# Minibinder design against bacterial flavodoxin

A loop phenylalanine, flanked in sequence by two leucines, marks this site on bacterial flavodoxin, a small electron-transfer protein. Nearby loops offer more hydrophobic side chains, along with backbone groups able to form hydrogen bonds. All structures and mutational effects described here come from computation, and none was measured in an experiment.

Target sequence: MKIAIRYYSKFGHSAQMAQVIGDVMGVKPESIETPLTEEVDILFVGAGLFLGKVNGGIKDFARSLNPQKVKKVVCFGSSAIVNSPVPQLRSIFEDLGFSVATESFSCHGSMGPIYGGHPNADDLQSLREFVSRNYK

Starting binder, 63 residues: QSLREIIDKAYIDYAVIVLQRRGISESEARRMVERIETDEEEEIATVVARRGGETIRIPIYPQ

In silico complex, binder last:
């Protein structure tokens, strides 16, 4: 099974989550600026929100891919204020013809005292269990 | 309540906490907040507060 992990992370929260997925799956996570040219069975894609929006680089990254070379997209991410980046990630990839998994993971990220210290150890353990349950 | 109003309220609540750590009461801190400036390219929001002639800029690094 061939796995790739790509994320957008300005302040490290999605990168931290991507590293947990990488540890479980035995794959090095990369930012979305690293091209993905190989055929993969699973692409994990992750981002956070700013002003309620996923960064436009995610859409540019998705456009650079061939949907026929990616069997399944699994979305993950964090948000401090609103519920989840996952619906936007899903919409971006589905609109471009990718098959997006129904299972996904999201948790809070940090924003000062509101969600300070998130993703925390409990969030990251939940992510580890999610990935292990569904893909190991 | 719109998504932007929810986000703005959260930014203001954070800024109030920062101002309270400087010894300002909650009610005074809320009155000091003038506006929220955003930089979408850098993904930074800044709450701008004023007290008398002093301007206090409170950056927020969400995600």
């Amino acid at each position: 099974m061939k796995i790739a992990i790509r994320y957008y992370s300005k302040f490290g929260h999605s990168a931290q989550m991507a590293q947990v997925i990488g540890d479980v799956m035995g794959v090095k996570p990369e930012s979305i600026e690293t091209p993905l040219t190989e055929e993969v069975d699973i692409l994990f894609v992750g981002a956070g929100l700013f002003l309620g929006k996923v960064n436009g680089g995610i859409k540019d990254f998705a456009r650079s891919l061939n949907p026929q070379k990616v069997k399944k997209v699994v979305c993950f991410g964090s948000s401090a204020i609103v519920n989840s980046p996952v619906p936007q990630l899903r919409s971006i990839f589905e609109d471009l013809g990718f098959s997006v998994a129904t299972e996904s993971f999201s948790c809070h990220g940090s924003m000062g005292p509101i969600y300070g210290g998130h993703p925390n150890a409990d969030d990251l353990q939940s992510l580890r269990e999610f990935v292990s349950r569904n893909y190991k | 309540q719109s998504l932007r109003e929810i986000i703005d309220k959260a930014y203001i609540d954070y800024a109030v906490i920062v101002l309270q750590r400087r010894g300002i009461s909650e009610s005074e801190a809320r009155r000091m907040v003038e506006r929220i400036e955003t930089d979408e390219e850098e993904e930074i929001a800044t709450v701008v507060a004023r007290r008398g002639g002093e301007t206090i800029r409170i950056p927020i690094y969400p995600q």

That phenylalanine is target F50. In the starting model, the binder's first helix lies across target L51, I81, V82 and the loop from M111 to P113. Its second strand meets target Y8, F11, F50 and N55, and its C-terminal tail reaches target F11, H13, F50 and M111. Each round mutates the baseline, meaning the best design so far, and is compared with it.

## 1. Q63D

Q63D, at the tip of the binder's tail, leaves predicted binding about the same. The glutamine rests against target F11 and makes a backbone hydrogen bond to target H13. Aspartate keeps that bond and exchanges the F11 contact for a hydrogen bond to target S9, apparently an even trade. The starting design remains the baseline.

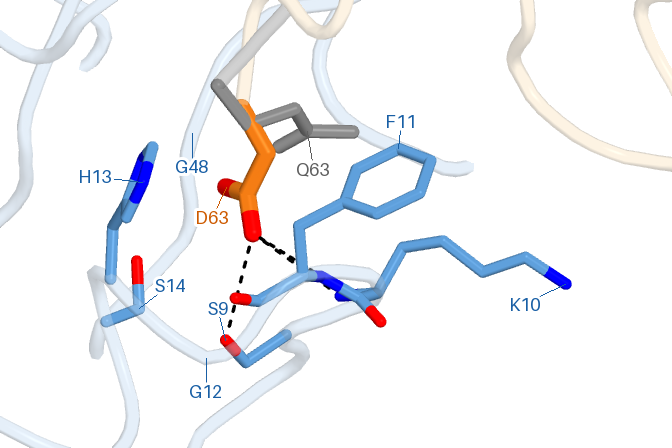
Q63D near target S9, F11 and H13, with the old side chain gray, the new one orange and target residues blue. In every panel, a dashed line is a polar contact in that particular model; some don't hold up in repeat predictions, and the text doesn't count them.

## 2. I17L+E43K

With I17L+E43K, the design is predicted to bind worse, and both mutations are dropped. In the baseline, binder I17 in the first helix touches target P113, while E43 in the second strand hydrogen-bonds to target Y8 and N55 and lies against F50. The mutant cannot be placed reliably. Lysine cannot accept hydrogen bonds as a carboxylate does, which may matter, but the two effects are not separated.

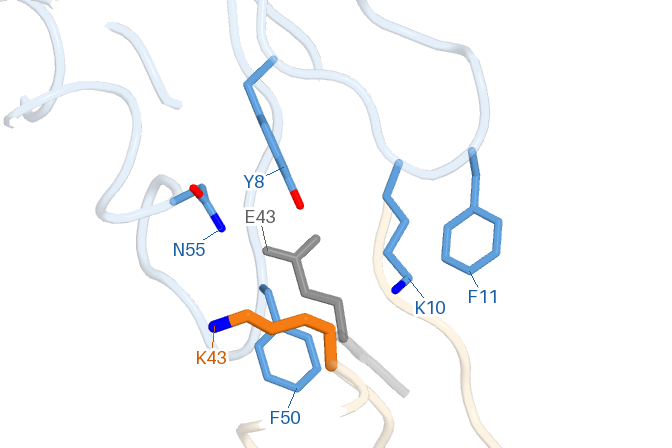
E43K beside target Y8, K10, F50 and N55.

## 3. I17W

The I17W mutant is predicted to bind about as well as the baseline and is not kept. Tryptophan covers target G112 as well as P113. Binder Y14 also gains contact with target M111, and binder E42 a backbone hydrogen bond to target K10. The contacts do not explain why these additions bring no benefit.

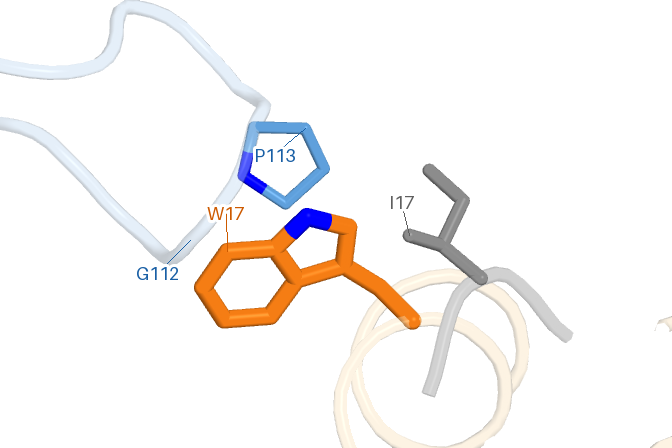
I17W beside target G112 and P113.

## 4. E43Y

E43Y is predicted to bind worse, so the glutamate stays. No dependable model shows what becomes of its hydrogen bonds to target Y8 and N55. A bulky, neutral ring may be a poor substitute for a carboxylate that reaches both polar side chains.

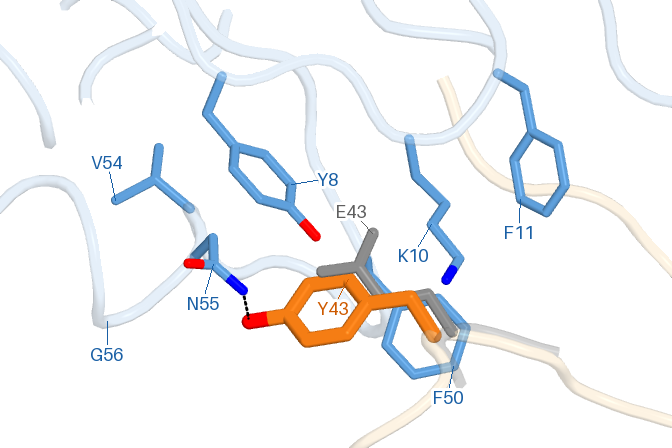
E43Y with target Y8, F50 and N55.

## 5. A45N

A45N, further along the second strand, worsens predicted binding and is discarded. The alanine only grazes target F50, and the mutant's position on the target is uncertain. One possible reason is that a larger, polar amide fits badly beside the aromatic ring.

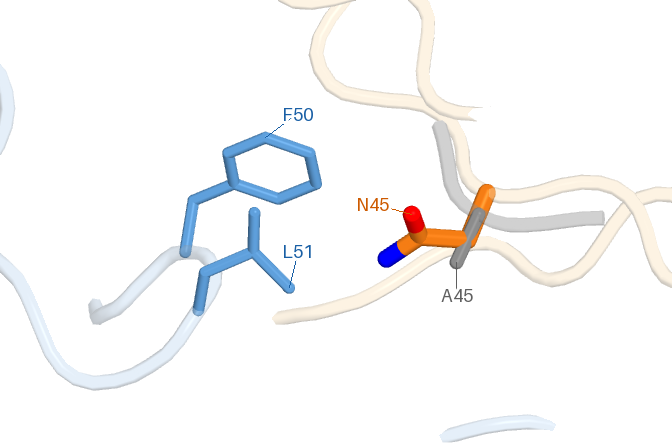
A45N next to target F50 and L51.

## 6. L3F+E43H

The pair L3F+E43H is predicted to bind worse, leaving the baseline unchanged. Binder L3, near the start of the first helix, normally sits against target V82. The mutant yields no trustworthy arrangement, and neither mutation is isolated, though the result fits the other losses that follow removal of the carboxylate at binder position 43.

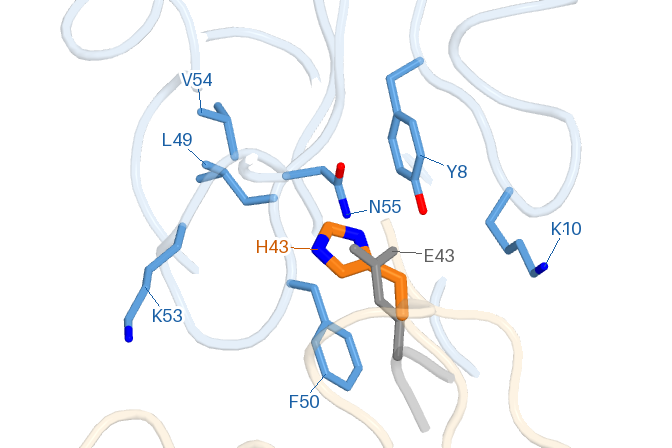
E43H among target Y8, K10, F50 and N55.

## 7. E43D

E43D makes little difference to predicted binding and is not carried forward. The shorter acid still hydrogen-bonds to target N55 and touches Y8 and F50, but loses the bond to Y8. Binder E41 and E42 gain backbone hydrogen bonds to target N55 and K10, and binder A45 settles onto target F50, while the helix gives up some contact with target I81 and V82. Of the replacements tried here, only aspartate holds level, suggesting that the acid group matters more than its reach.

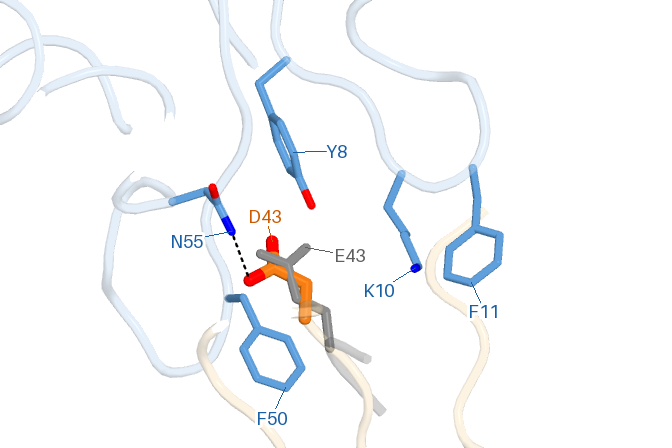
E43D with target Y8, F50 and N55.

## 8. Y61F

Y61F, in the tail, is predicted to bind much like the baseline, which stays in place. The tyrosine leans on target F11. Its hydroxyl seems dispensable, although the mutant is modelled too uncertainly to show whether the ring stays put.

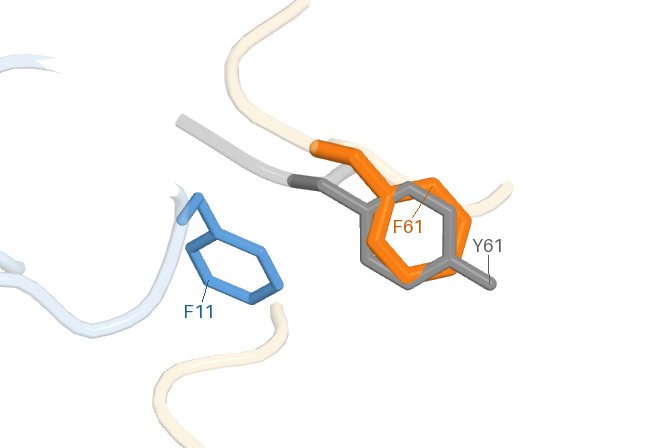
Y61F beside target F11.

## 9. Y61P

With Y61P, the design is predicted to bind far better and becomes the baseline. Where tyrosine meets target F11, proline meets target Y115. Binder P62 leaves target F50, and binder I7 loses touch with target V82. These contacts alone do not account for so large a gain. Proline restricts the backbone, so consecutive prolines may hold the tail in a more suitable shape.

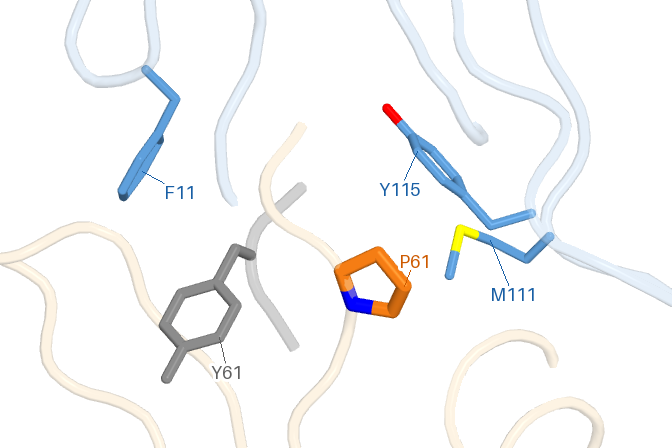
Y61P with target F11, M111 and Y115.

## 10. P62D

P62D, at the next tail position, is predicted to bind worse and is set aside. Aspartate keeps the proline's contact with target F11 and adds a hydrogen bond to target H13. Target K10 gains a backbone hydrogen bond from binder E42 but loses contact with binder E43, and binder A45 meets target F50. The new interactions may not repay the cost of a looser tail or a partly buried charge.

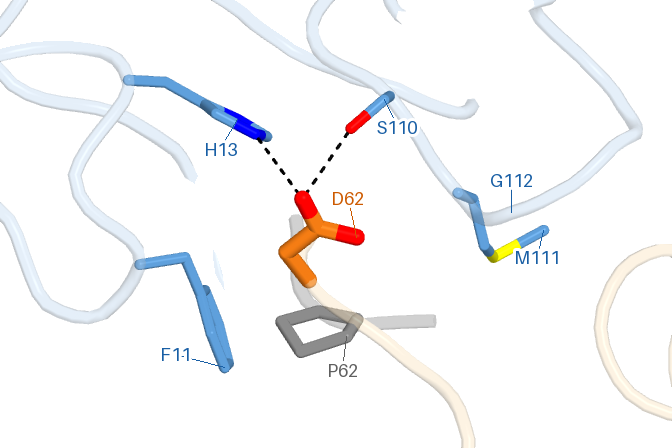
P62D near target F11, H13 and M111.

## 11. I17W

On the baseline carrying P61, I17W is predicted to bind worse, so isoleucine remains. Tryptophan again extends the contact from target P113 to G112. Binder I7 and A45 pick up target V82 and F50, respectively, and binder E42 forms a backbone hydrogen bond to target K10. Nothing in these added contacts explains the decline.

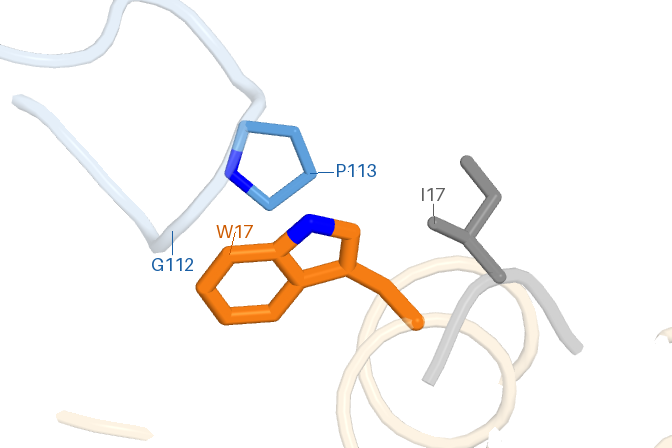
I17W next to target G112 and P113.

## 12. P62D+Q63D

Together, P62D+Q63D give a design that is predicted to bind better, and both enter the baseline. Binder residue 62 moves from target F11 to F50 and hydrogen-bonds to the backbone of target L51. Residue 63, previously against target A80 and bonded to H13, now lies on target F11, hydrogen-bonds to its backbone and to H13, and pairs backbone to backbone with target L49. Elsewhere, binder E42 loses its salt bridge to target K10, binder E43 gains a backbone hydrogen bond to K10 and packing on N55, and binder Y14 reaches target I114.

Short carboxylates are good acceptors for the backbone NH groups of loops, which plausibly suits this surface. Yet P62D alone is unfavorable on the same baseline, and Q63D alone is neutral on the starting design. The two may cooperate, but Q63D is not tested alone alongside P61, so the credit stays with the pair.

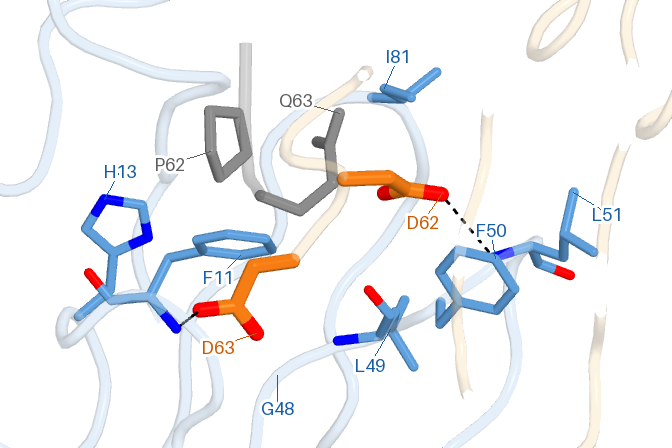
P62D+Q63D among target F11, H13, L49, F50 and L51.

## 13. Y14K

Y14K, in the first helix, is predicted to bind far worse and is rejected. The tyrosine nestles against target M111, I114 and Y115, whereas the lysine mutant has no reliable placement. A flexible, charged chain probably cannot replace a broad ring on this largely hydrophobic patch.

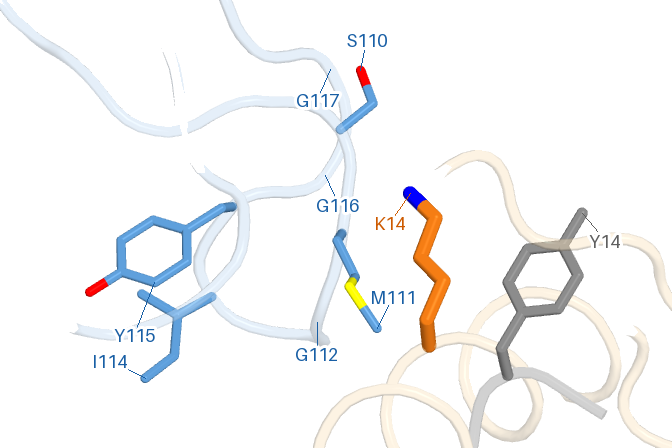
Y14K beside target M111, I114 and Y115.

## 14. I17W

Added to the baseline with P61, D62 and D63, I17W is predicted to bind better and is adopted. Here the isoleucine touches target I114, and tryptophan instead covers target G112 and P113. Binder Y14 shifts from target I114 to G112, while binder Y11 and R21 release target M111 and I114, respectively.

A flat indole can lie well against glycine and proline, but it touches the same residues in rounds 3 and 11 without benefit. Its value therefore seems to depend on the tail, perhaps through the way the helix is seated.

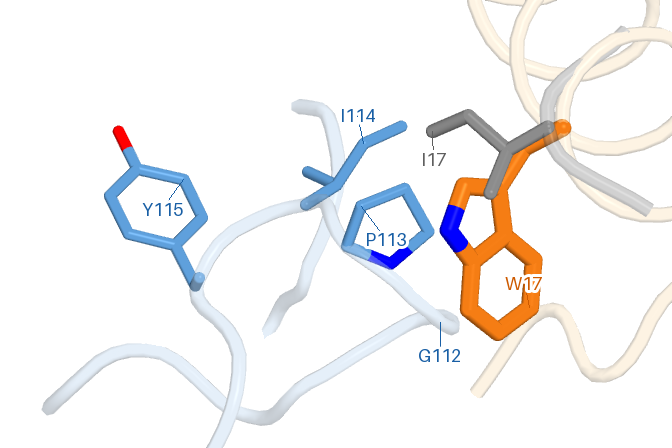
I17W with target G112, P113, I114 and Y115.

## 15. D62I

The D62I mutant is predicted to bind far worse, so the baseline keeps aspartate. Isoleucine still touches target F50, but its side chain cannot hydrogen-bond to the backbone of target L51. Binder D63 also loses its backbone pairing with target L49. A new bond from D63 to the backbone of target K10, and renewed contact between binder Y11 and target M111, apparently fail to compensate.

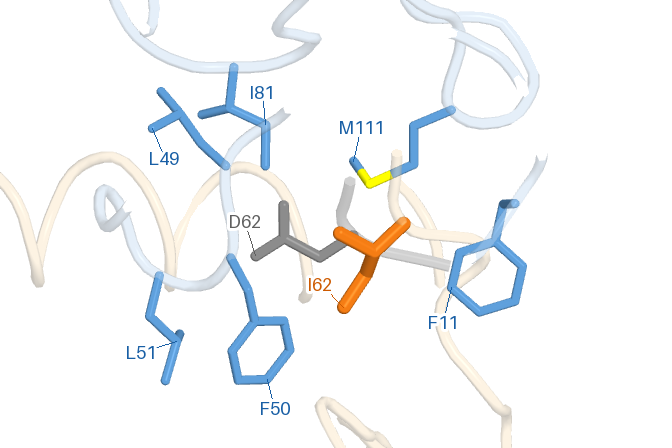
D62I near target L49, F50 and L51.

## 16. L3H+E40N

Predicted binding is worse with L3H+E40N, and neither mutation is retained. Histidine keeps the leucine's contact with target V82, though it is more polar. Binder E40, in a loop, lies on target L51 and forms a salt bridge with target K53, whereas asparagine merely brushes F50 and L51. The lost charge pair is a plausible cause, but either mutation could contribute.

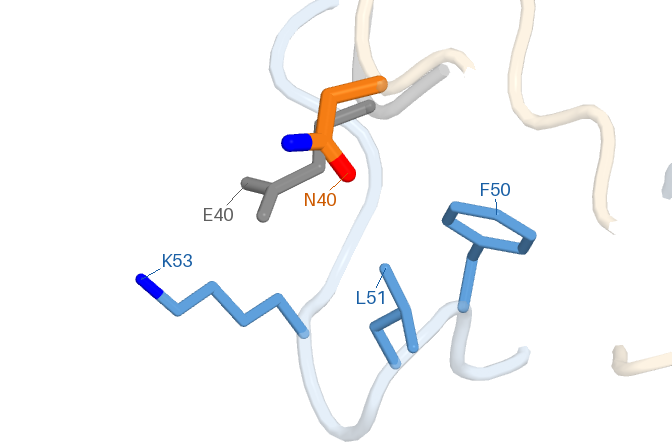
E40N beside target F50, L51 and K53.

## 17. D62E

D62E is predicted to bind far worse and is not taken up. Glutamate abandons target F50 and L51, resting on target F11 and hydrogen-bonding to the backbone of F11 and G12. Binder D63 again loses its backbone bond with target L49. Since the charge is unchanged, the extra methylene appears to be enough to upset the tail's fit.

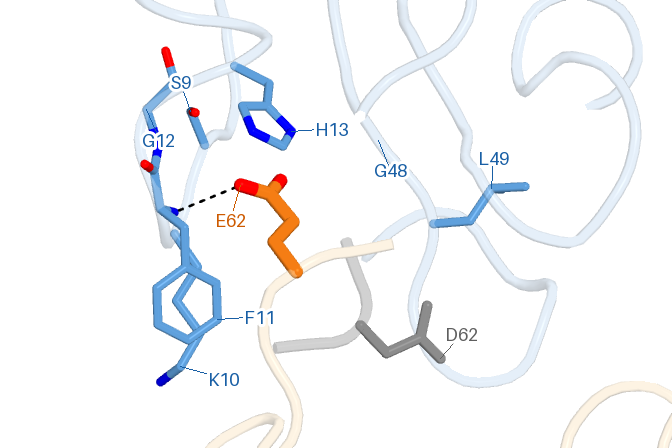
D62E with target F11, G12 and L49.

## 18. D62M

With D62M, the design is predicted to bind far worse, and the baseline stands. Methionine gives up the aspartate's contacts with target F50 and L51 and only skims F11 and L49. Binder D63 gains contact with target H13, but binder W17 leaves target G112, binder P61 leaves target F11, and the salt bridge from binder E40 to target K53 breaks. Such scattered losses suggest that D62 helps position the whole binder.

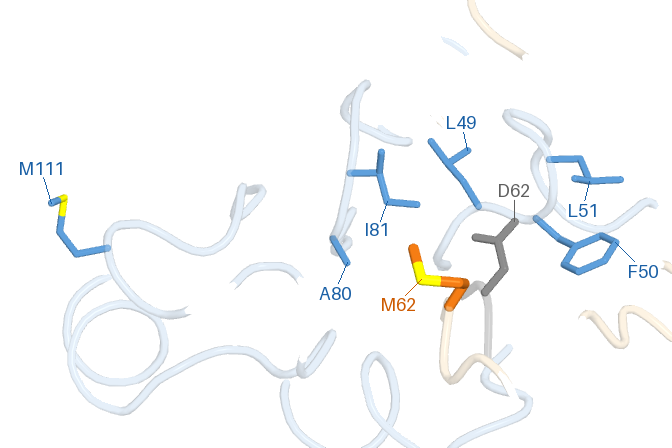
D62M among target L49, F50, L51 and I81.

## The final design

The best design is the baseline from round 14, carrying I17W+Y61P+P62D+Q63D. It is predicted to bind far better than the starting design, and its interface is modelled with confidence.

Final binder: QSLREIIDKAYIDYAVWVLQRRGISESEARRMVERIETDEEEEIATVVARRGGETIRIPIPDD

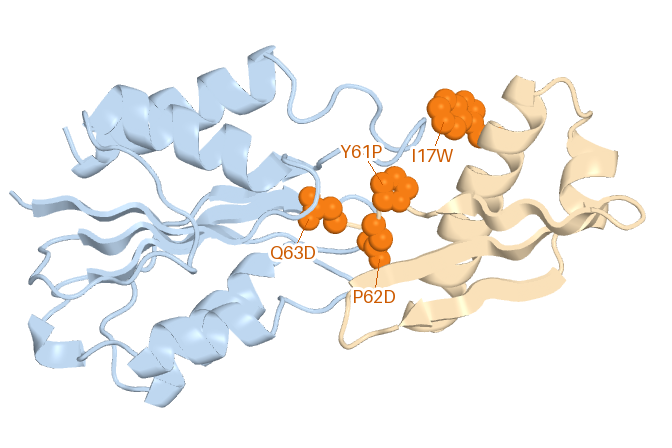
The final complex, with the target pale blue, the binder pale orange and the side chains that differ from the start as orange spheres.

## What this target wants from a binder

The predictions favor a tail of proline followed by two aspartates. Binder P61 rests on target F11 and M111, D62 lies on target F50 and bonds to the L51 backbone, and D63 bonds to the backbone of target F11 and L49. In this arrangement position 62 appears to need a short acid, since a longer acid and both hydrophobic replacements are strongly disfavored.

Along the first helix, the models favor hydrophobic and aromatic side chains. Binder L3, I7, A10 and Y11 cover target L51, I81 and V82, while binder Y14 and W17 cover target M111 to P113. Lysine is best avoided at binder position 14, and tryptophan at 17 is favored only with the remodelled tail.

In and around the second strand, the predictions favor an acid at binder position 43, facing target Y8 and N55, over tyrosine and, less certainly, lysine or histidine. They also prefer alanine to asparagine at binder position 45, beside target F50. Binder E40 looks worth keeping opposite target K53, although that evidence comes from a paired mutation.